Side-chain replacements in an antibody Fv against a Geobacteraceae C_GCAxxG_C_C family protein

The starting design is an antibody Fv modelled against a C_GCAxxG_C_C family protein from Geobacteraceae. All structures here are computed, and every verdict on binding comes from a prediction of the interface, not from a measurement.

Target sequence: MSRIQAEQLALAHSESGLHCAESVASAITKLFCPDQAGIVCRMATGFGGGLAGSRQEACGALTGGVLAIGLLCGRTTPEQDRETAYRISTAYRERFMARFGASICQTLRDGFTTDDTRTACRSLTAEAAGMLYDLLQEHGYAVNRF

Starting design: VH: EVQLQQSGPVLVKPGASVKISCKASGYTFTKHKIHWVRQSNGKSLEWIGRINPKNGSTSYKHNFKDKASLTVDKSSSTAYMELHSLTSEDSAVYYCARRSIDYWGQGTTLTVSS VL: QAVVTQESALTTSPGETVTLTCRSSTGALISKYYINWVQEKPDHLFTGLIAGTKKRIPGVPARFSGSLIGDKAALTITGAQTEDEAIYFCALSEVFEMVFGGGTKLTVL

Folding the sequences together gives this model.
């Protein structure tokens, strides 16, 4: 498994018609926890287009990735560790900001090279999935767990 | 009819700055991004950067980030590129292009000579 | 930084079909790029031909078409004409950057 495979999977999901949040969440979940890919994809639907298409909130590639992080290392009780999910989500956001310069959907769209925002979003989504793949590997997560 | 009319050729000495204009007509100026591209002798095209006239948002290729400054004047439908600290290596023909680089200006020849 | 590769030169004859190609040197999926083709004629006359891989820009003759072939973007001229002798550039756009190929000199004899 490699970063390129994560990028390819997210790109394929986006080309099939899934939006950025669904595409990142599904691609990562399919690699690291495949039994949960369907449910995580459903959970990601509302985050598309900067939250429900508003374009005014965080990019779906970022929020979809955070959903996948939560699946892998999130908690269900306040006694369980929160800091692992925060640490990985912070690192993901930092790489995202370093590469793209913004996190708000409309701000990213205004900065795209061309006026074809669909193609730019697909490219961004693939790169974001690659970033998150690398981070998860660095934090000791193995593909096809369980 | 979409047209991009650029300012005329420029001859300057090393160390100078120059501002190249690109006046757009035939479409709603704020609806489409403007790209800047240069072509040096013996080289392919280099993308310099682009500007979104709606809000002034810019993106530059890394090696041009300190060399070029892109602005627009919405009231005159004109995009500008200012080039700083010129050297002979900056001698080239500079173009503006609209949107998905579908329409191009006629080019502005810049000669930097001592 | 990706390098965009095109054939340096191609020769064809009037009426023949010729295909110019364009690829990223990094081996990245070509479909992730927004892909343009532009034509340069003498005296630095640039015109856009194809945007978004296959969409002909209004006014461009129907003999020009764009496509993907394997890991490459392709510009096909079906029934080349002597006036098509020019330099053809592709451009691949990522999220915030655009990169041009080196250009293909097409000779029509």
């Amino acid at each position: 498994m490699s970063r390129i495979q994560a990028e390819q999977l997210a790109l394929a999901h986006s080309e099939s018609g899934l939006h950025c949040a669904e595409s990142v969440a599904s691609a990562i979940t399919k690699l690291f926890c495949p039994d949960q890919a369907g449910i995580v994809c459903r959970m990601a639907t509302g985050f598309g287009g900067g939250l429900a298409g508003s374009r005014q909130e965080a990019c779906g590639a970022l929020t979809g990735g955070v959903l996948a992080i939560g699946l892998l290392c999130g908690r269900t009780t306040p006694e369980q560790d929160r800091e692992t999910a925060y640490r990985i989500s912070t690192a993901y956001r930092e790489r995202f900001m370093a590469r793209f310069g913004a996190s708000i959907c409309q701000t990213l769209r205004d900065g795209f090279t061309t006026d074809d925002t669909r193609t730019a979003c697909r490219s961004l989504t693939a790169e974001a999935a690659g970033m998150l793949y690398d981070l998860l590997q660095e934090h000791g997560y193995a593909v096809n767990r369980f | 009819e979409v047209q991009l009319q650029q300012s005329g050729p420029v001859l300057v000495k090393p160390g100078a700055s120059v501002k190249i204009s690109c006046k757009a007509s035939g479409y709603t100026f704020t609806k489409h991004k403007i790209h800047w591209v240069r072509q040096s002798n013996g080289k392919s095209l280099e993308w310099i950067g682009r500007i979104n006239p709606k809000n002034g948002s810019t993106s530059y290729k890394h090696n041009f980030k300190d060399k070029a400054s892109l602005t627009v004047d919405k009231s005159s439908s004109t995009a500008y590129m200012e080039l700083h600290s010129l050297t002979s290596e900056d001698s080239a023909v500079y173009y503006c292009a609209r949107r998905s680089i579908d329409y191009w200006g006629q080019g502005t020849t810049l000669t930097v000579s001592s | 930084q990706a390098v965009v590769t095109q054939e340096s030169a191609l020769t064809t004859s009037p009426g023949e079909t010729v295909t110019l190609t364009c690829r990223s040197s990094t081996g990245a999926l070509i479909s992730k790029y927004y892909i343009n083709w532009v034509q340069e004629k003498p005296d630095h006359l640039f015109t856009g031909l194809i945007a978004g891989t296959k969409k002909r820009i209004p006014g461009v003759p129907a003999r020009f078409s764009g496509s993907l072939i394997g890991d490459k973007a392709a510009l096909t001229i079906t029934g080349a004409q002597t006036e098509d002798e020019a330099i053809y550039f592709c451009a691949l756009s990522e999220v915030f950057e655009m990169v041009f190929g080196g250009g293909t000199k097409l000779t029509v004899l």

Numbering runs sequentially along each chain, not by an antibody scheme. Binder residues are marked VH or VL, and all others belong to the target.

The Fv sits over the target loop from Phe112 to Asp116 and the neighbouring helices. VH Lys33 forms a salt bridge with Asp115, while CDR-H2 meets Asp110 and the backbone just after it. CDR-L3 hydrogen-bonds to Thr113 and lies against Phe100, Phe112 and Leu124. CDR-L1 reaches the helix bearing Leu11 and Glu15.

1. Lysine in place of VL Tyr34, in CDR-L1, leaves predicted binding about the same. The tyrosine rests against Thr114, Asp116 and Thr119, whereas lysine keeps only Thr119 and forms no salt bridge with the aspartate. The ring appears dispensable, but the starting design remains the running best.

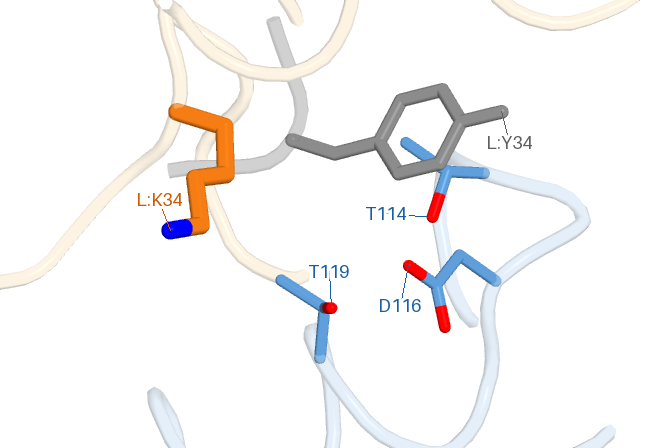
Lysine in place of VL Tyr34 near target Thr114, Asp116 and Thr119, with the old side chain gray, the new one orange and target residues blue. Here and below, any dashes link polar atoms that lie close in one sampled model; the discussion ignores those that don't recur across predictions.

2. With glycine in place of VH Lys33, in CDR-H1, the design is expected to be a far weaker binder. The lysine lies against Phe112 and pairs with Asp115, and without it the complex cannot be modelled reliably. Its reach and charge probably help seat the target loop, although glycine may also loosen the CDR. The lysine stays.

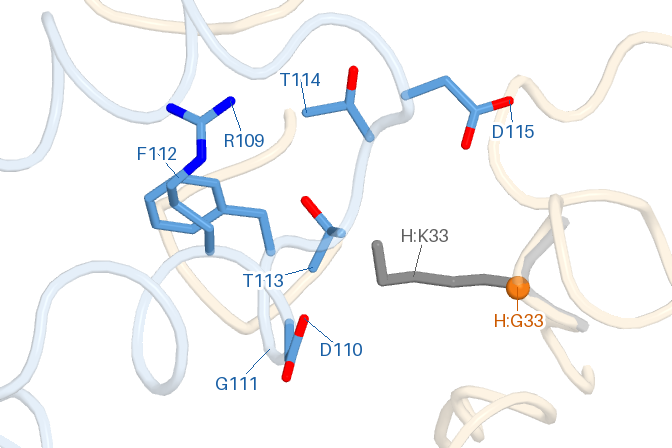
Glycine in place of VH Lys33, beside target residues Arg109 to Asp115.

3. Leucine in place of VL Lys32, in CDR-L1, has little predicted effect. It keeps the contact with Leu11, adds Glu7 and makes a backbone hydrogen bond to Ser123. Nearby, VL Tyr33 gains a hydrogen bond to Glu127 while VL Ser31 loses its bond to Glu15. Gains and losses may cancel, and the running best stands.

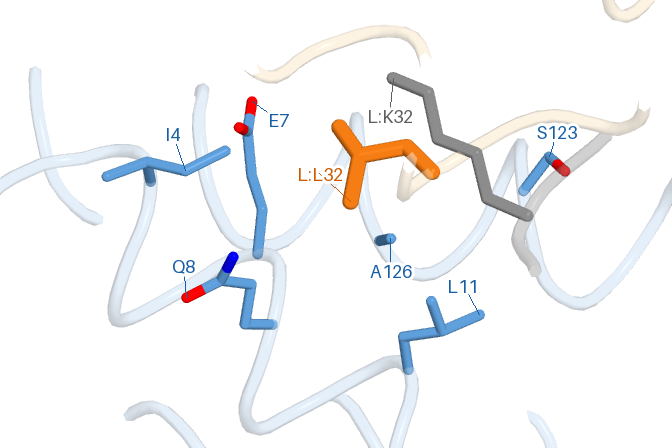
Leucine in place of VL Lys32, with target Glu7, Leu11 and Ser123.

4. For glycine in place of VH His32, in CDR-H1, the predicted effect is positive. The histidine's hydrogen bond to Asp115 goes, and glycine hardly reaches that residue. VH Arg99 also leaves Asp115, while VH Trp47 meets Thr113. These contacts do not readily explain the gain. This design becomes the running best.

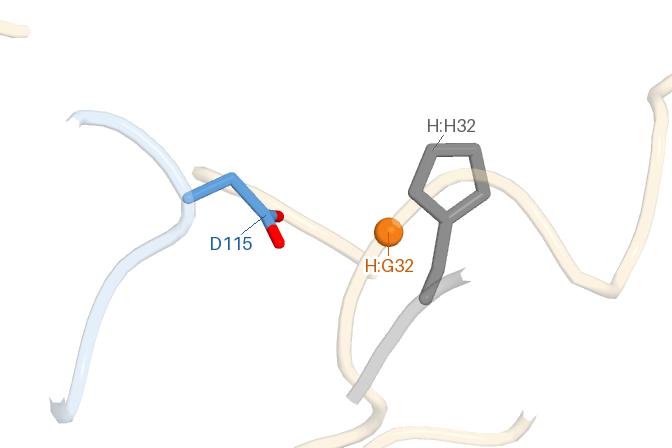
Glycine in place of VH His32, near target Asp115.

5. Alanine in place of VH Asn55, in CDR-H2, is expected to bind about as well. In the running best the asparagine only grazes Asp110, and alanine sits against the same residue. The amide seems to contribute little, but the replacement is not carried forward.

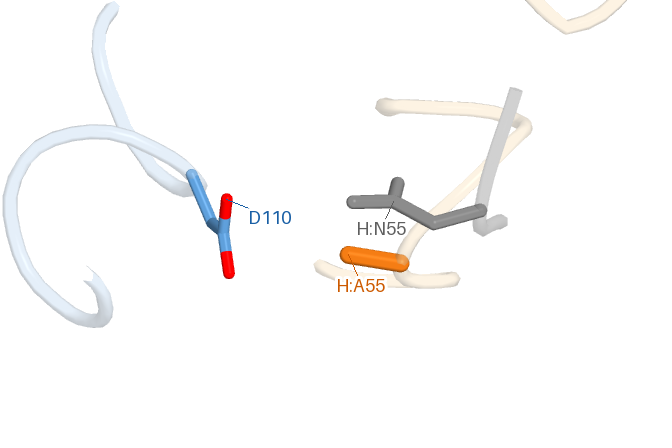
Alanine in place of VH Asn55, beside target Asp110.

6. Isoleucine in place of VL Val95, in CDR-L3, gives what is expected to be a stronger binder. Both residues nestle among Phe100, Phe112, Ser123 and Leu124 and bond to Thr113 through the backbone. The extra carbon plausibly fills this largely hydrophobic hollow better. VL Glu94 also no longer sits close to the like-charged Glu127, which may help. The isoleucine joins the running best.

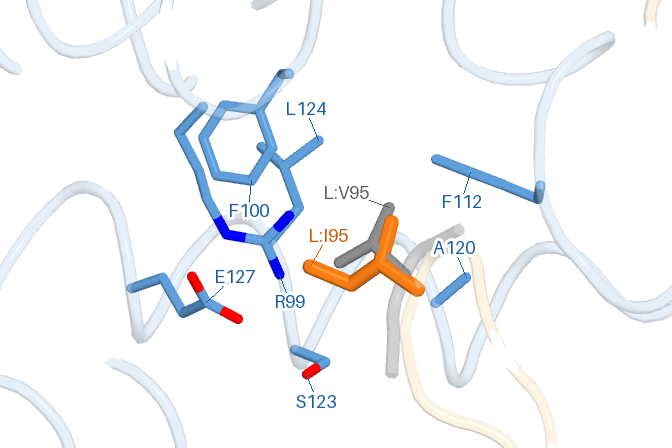
Isoleucine in place of VL Val95, among target Phe100, Phe112, Ser123 and Leu124.

7. The predicted effect of proline in place of VL Lys32 is negative. The lysine now lies against Ser123, and proline keeps that contact and adds Leu11. However, VL Tyr34 leaves Thr119 and VL Ser93 leaves Thr113. Proline's rigid backbone may shift the light-chain loops unfavorably, and it is dropped.

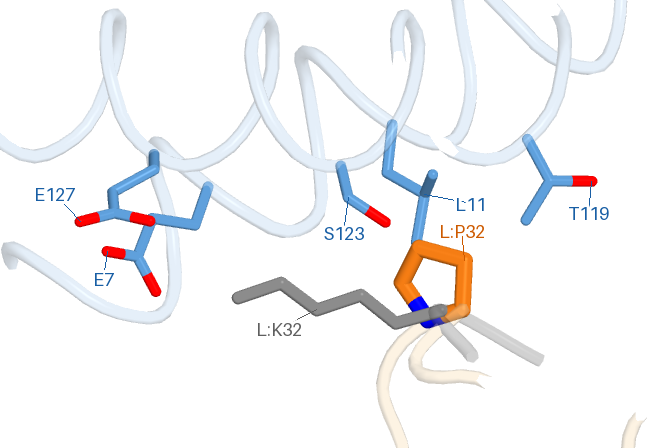
Proline in place of VL Lys32, with target Leu11, Thr119 and Ser123.

8. Tyrosine in place of VL Ser31, in CDR-L1, is expected to weaken binding. The serine's hydrogen bond to Glu15 gives way to a ring lying on Leu11. That bond disappears in other trials at no evident cost, so the bulk of the ring may be the greater problem. The serine is retained.

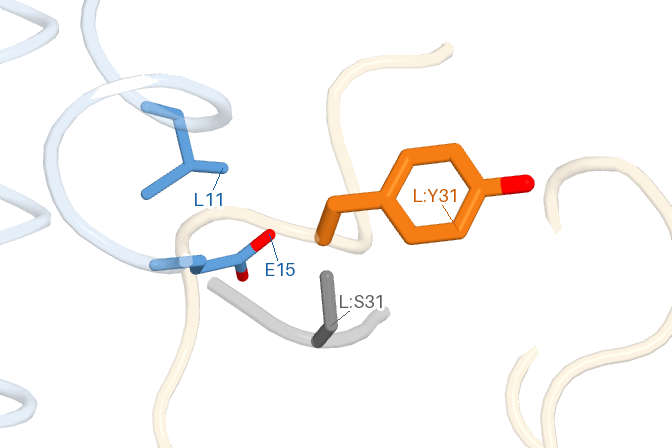
Tyrosine in place of VL Ser31, near target Leu11 and Glu15.

9. With methionine in place of VL Phe96, in CDR-L3, the prediction scarcely moves. Methionine covers Phe100, Gly111 and Phe112 as the ring does and also reaches Leu108, though the backbone hydrogen bond to Thr113 is lost. A flexible hydrophobic chain apparently suits this patch too. The running best keeps phenylalanine.

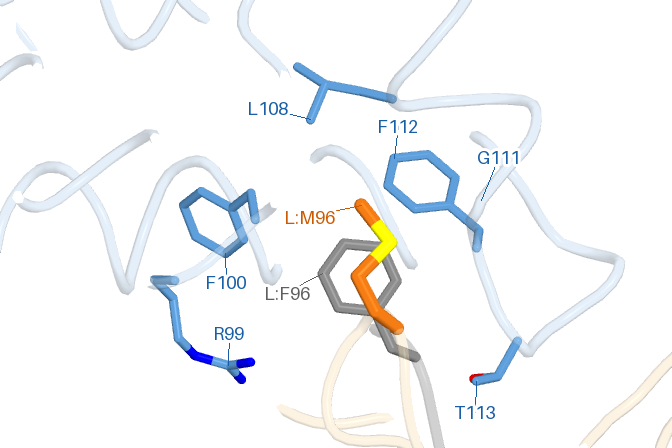
Methionine in place of VL Phe96, with target Phe100, Leu108, Gly111 and Phe112.

10. Alanine in place of VL Lys32 yields a design expected to be a weaker binder. Where lysine touches Ser123, alanine makes no consistent contact with the target. Since leucine is tolerated here, the loss probably reflects reach more than charge. The replacement is discarded.

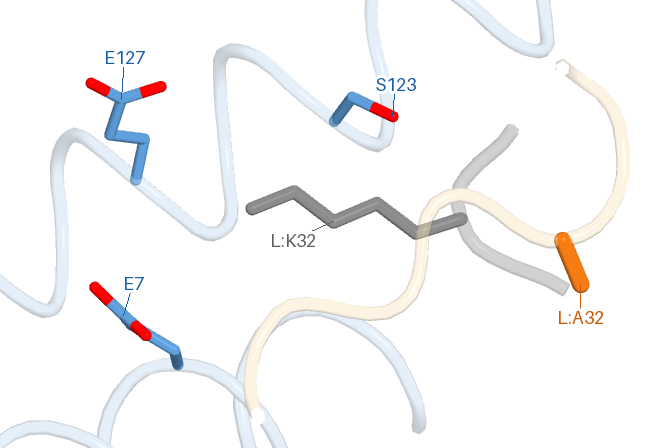
Alanine in place of VL Lys32, near target Glu7, Ser123 and Glu127.

11. Tyrosine in place of VL Glu94, in CDR-L3, has a positive predicted effect. In the running best, the glutamate offers only a backbone hydrogen bond to Thr113. Tyrosine instead lies along Ser123 and Glu127 and hydrogen-bonds to the latter, so a neutral donor likely suits this acidic spot better than another acid. Meanwhile VH Lys33 trades its Asp115 salt bridge for contact with Asp110 and a bond to the Arg109 backbone. This is the new running best.

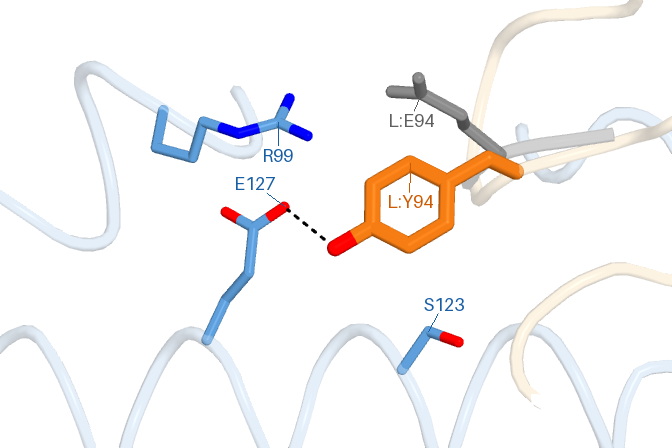
Tyrosine in place of VL Glu94, with target Arg99, Ser123 and Glu127.

12. Tyrosine in place of VL Phe96 is expected to be neither stronger nor weaker. The ring keeps its contacts, and the hydroxyl appears to fit, with a new hydrogen bond to the Phe100 backbone. VH His35 loses its bond to the Thr113 backbone, perhaps offsetting this. The running best is unchanged.

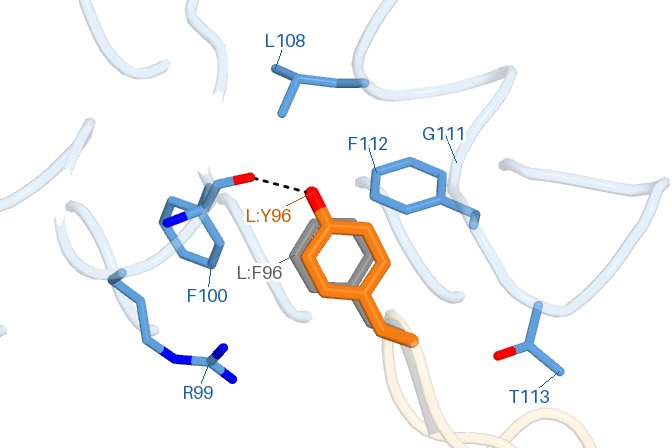
Tyrosine in place of VL Phe96, beside target Phe100, Gly111 and Phe112.

13. For tyrosine in place of VH Gly32, the predicted effect is neutral. Tyrosine settles against Asp115, which glycine hardly touches, and VH Lys33 and VH Arg99 also pack against it. A large ring is thus tolerated, so the earlier gain from glycine is unlikely to be simply a matter of making room. Glycine stays.

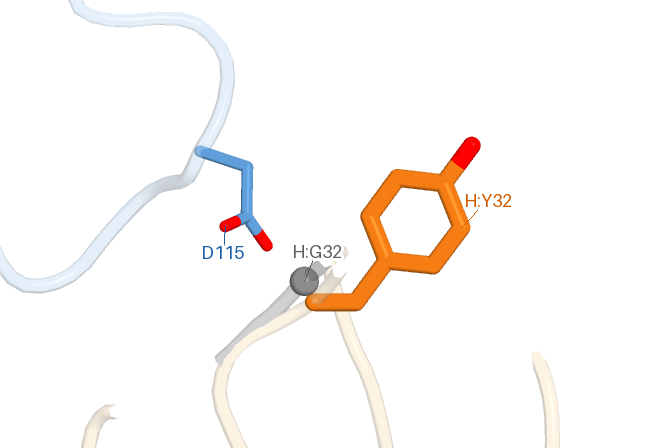
Tyrosine in place of VH Gly32, near target Asp115.

14. With tryptophan in place of VL Phe96, a weaker binder is expected. The indole keeps Phe100 and reaches Arg99, but gives up Gly111 and Phe112. Phenylalanine, methionine and tyrosine all hold those loop contacts, which suggests that tryptophan is too bulky to sit as they do. It is not adopted.

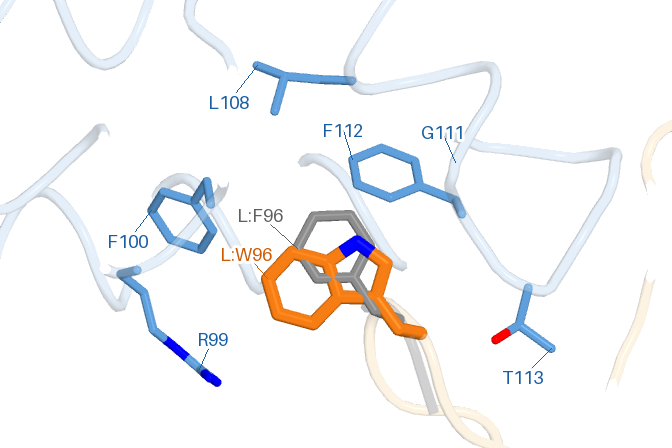
Tryptophan in place of VL Phe96, with target Arg99, Phe100, Gly111 and Phe112.

15. Leucine in place of VL Tyr94 has a strongly negative predicted effect. The contacts with Ser123 and Glu127 vanish, leaving a backbone hydrogen bond to Thr113, and VH Lys33 returns to its Asp115 salt bridge. Leucine is shorter and cannot donate a side-chain hydrogen bond, so hydrophobicity alone seems a poor match here. The tyrosine remains.

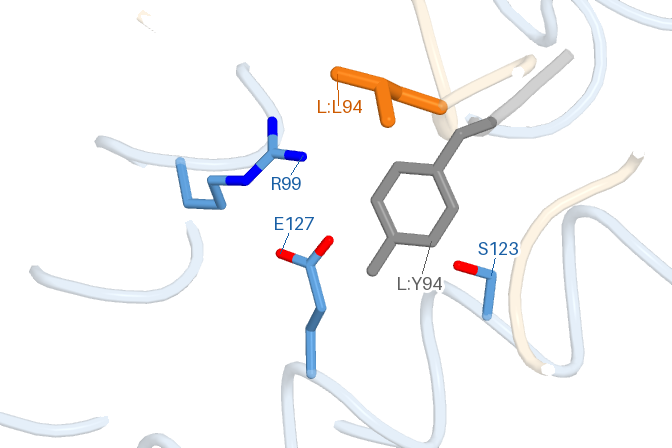
Leucine in place of VL Tyr94, near target Ser123 and Glu127.

16. Leucine in place of VL Lys32, now on the current running best, again makes no real difference to predicted binding. It preserves the backbone hydrogen bond to Ser123 and adds packing against Leu11 and Ser123, while VL Tyr94 loses its packing against Glu127. The positive charge again looks optional, but lysine is kept.

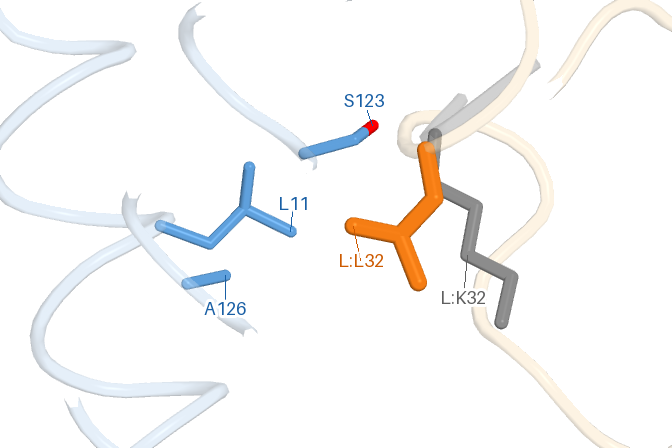
Leucine in place of VL Lys32, with target Leu11, Ser123 and Ala126.

17. Asparagine in place of VL Tyr94 is expected to give a weaker binder. Like leucine, it bonds to Thr113 through the backbone and misses Ser123 and Glu127, and VL Phe96 also slips off Phe112. The amide can donate hydrogen bonds but is probably too short to reach the glutamate. The running best stands.

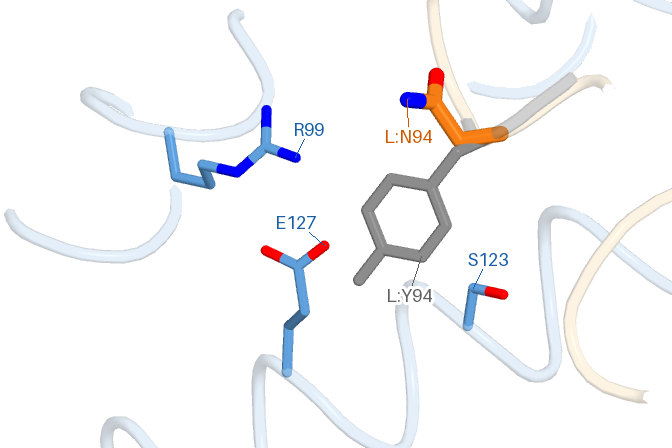
Asparagine in place of VL Tyr94, near target Ser123 and Glu127.

The overall best design comes from trial 11 and carries glycine in place of VH His32, tyrosine in place of VL Glu94 and isoleucine in place of VL Val95. It is expected to be a far stronger binder than the start, and its interface is modelled with confidence.

Final design: VH: EVQLQQSGPVLVKPGASVKISCKASGYTFTKGKIHWVRQSNGKSLEWIGRINPKNGSTSYKHNFKDKASLTVDKSSSTAYMELHSLTSEDSAVYYCARRSIDYWGQGTTLTVSS VL: QAVVTQESALTTSPGETVTLTCRSSTGALISKYYINWVQEKPDHLFTGLIAGTKKRIPGVPARFSGSLIGDKAALTITGAQTEDEAIYFCALSYIFEMVFGGGTKLTVL

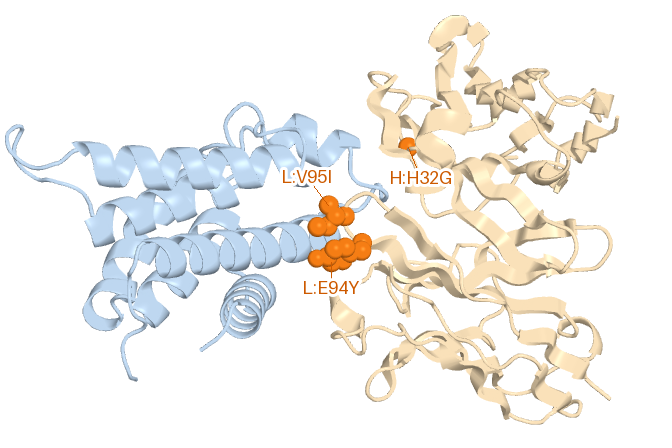
The whole final complex, with the target pale blue, the binder pale orange and the side chains that differ from the start as orange spheres.

The predictions favor a binder that holds the target's Arg109 to Asp115 stretch from both chains, largely through hydrogen bonds involving backbone atoms. VH Lys33, VH His35 and VH Arg50 engage it on one side, and CDR-L3 gathers around Thr113 on the other. Keep the long, basic side chain of VH Lys33, even though its salt bridge to Asp115 appears dispensable.

In CDR-L3, the predictions favor tyrosine at VL 94, long enough to hydrogen-bond to Glu127, and isoleucine at VL 95 against Phe112 and Leu124. VL 96 needs a moderately large, mostly hydrophobic side chain spanning Phe100 and Phe112, such as phenylalanine, tyrosine or methionine. Around the edge there is more freedom: lysine or leucine serves at VL 32, and glycine or tyrosine at VH 32.

They disfavor glycine at VH 33, tyrosine at VL 31, proline or alanine at VL 32, and tryptophan at VL 96. At VL 94, glutamate, asparagine and especially leucine all fall short of tyrosine.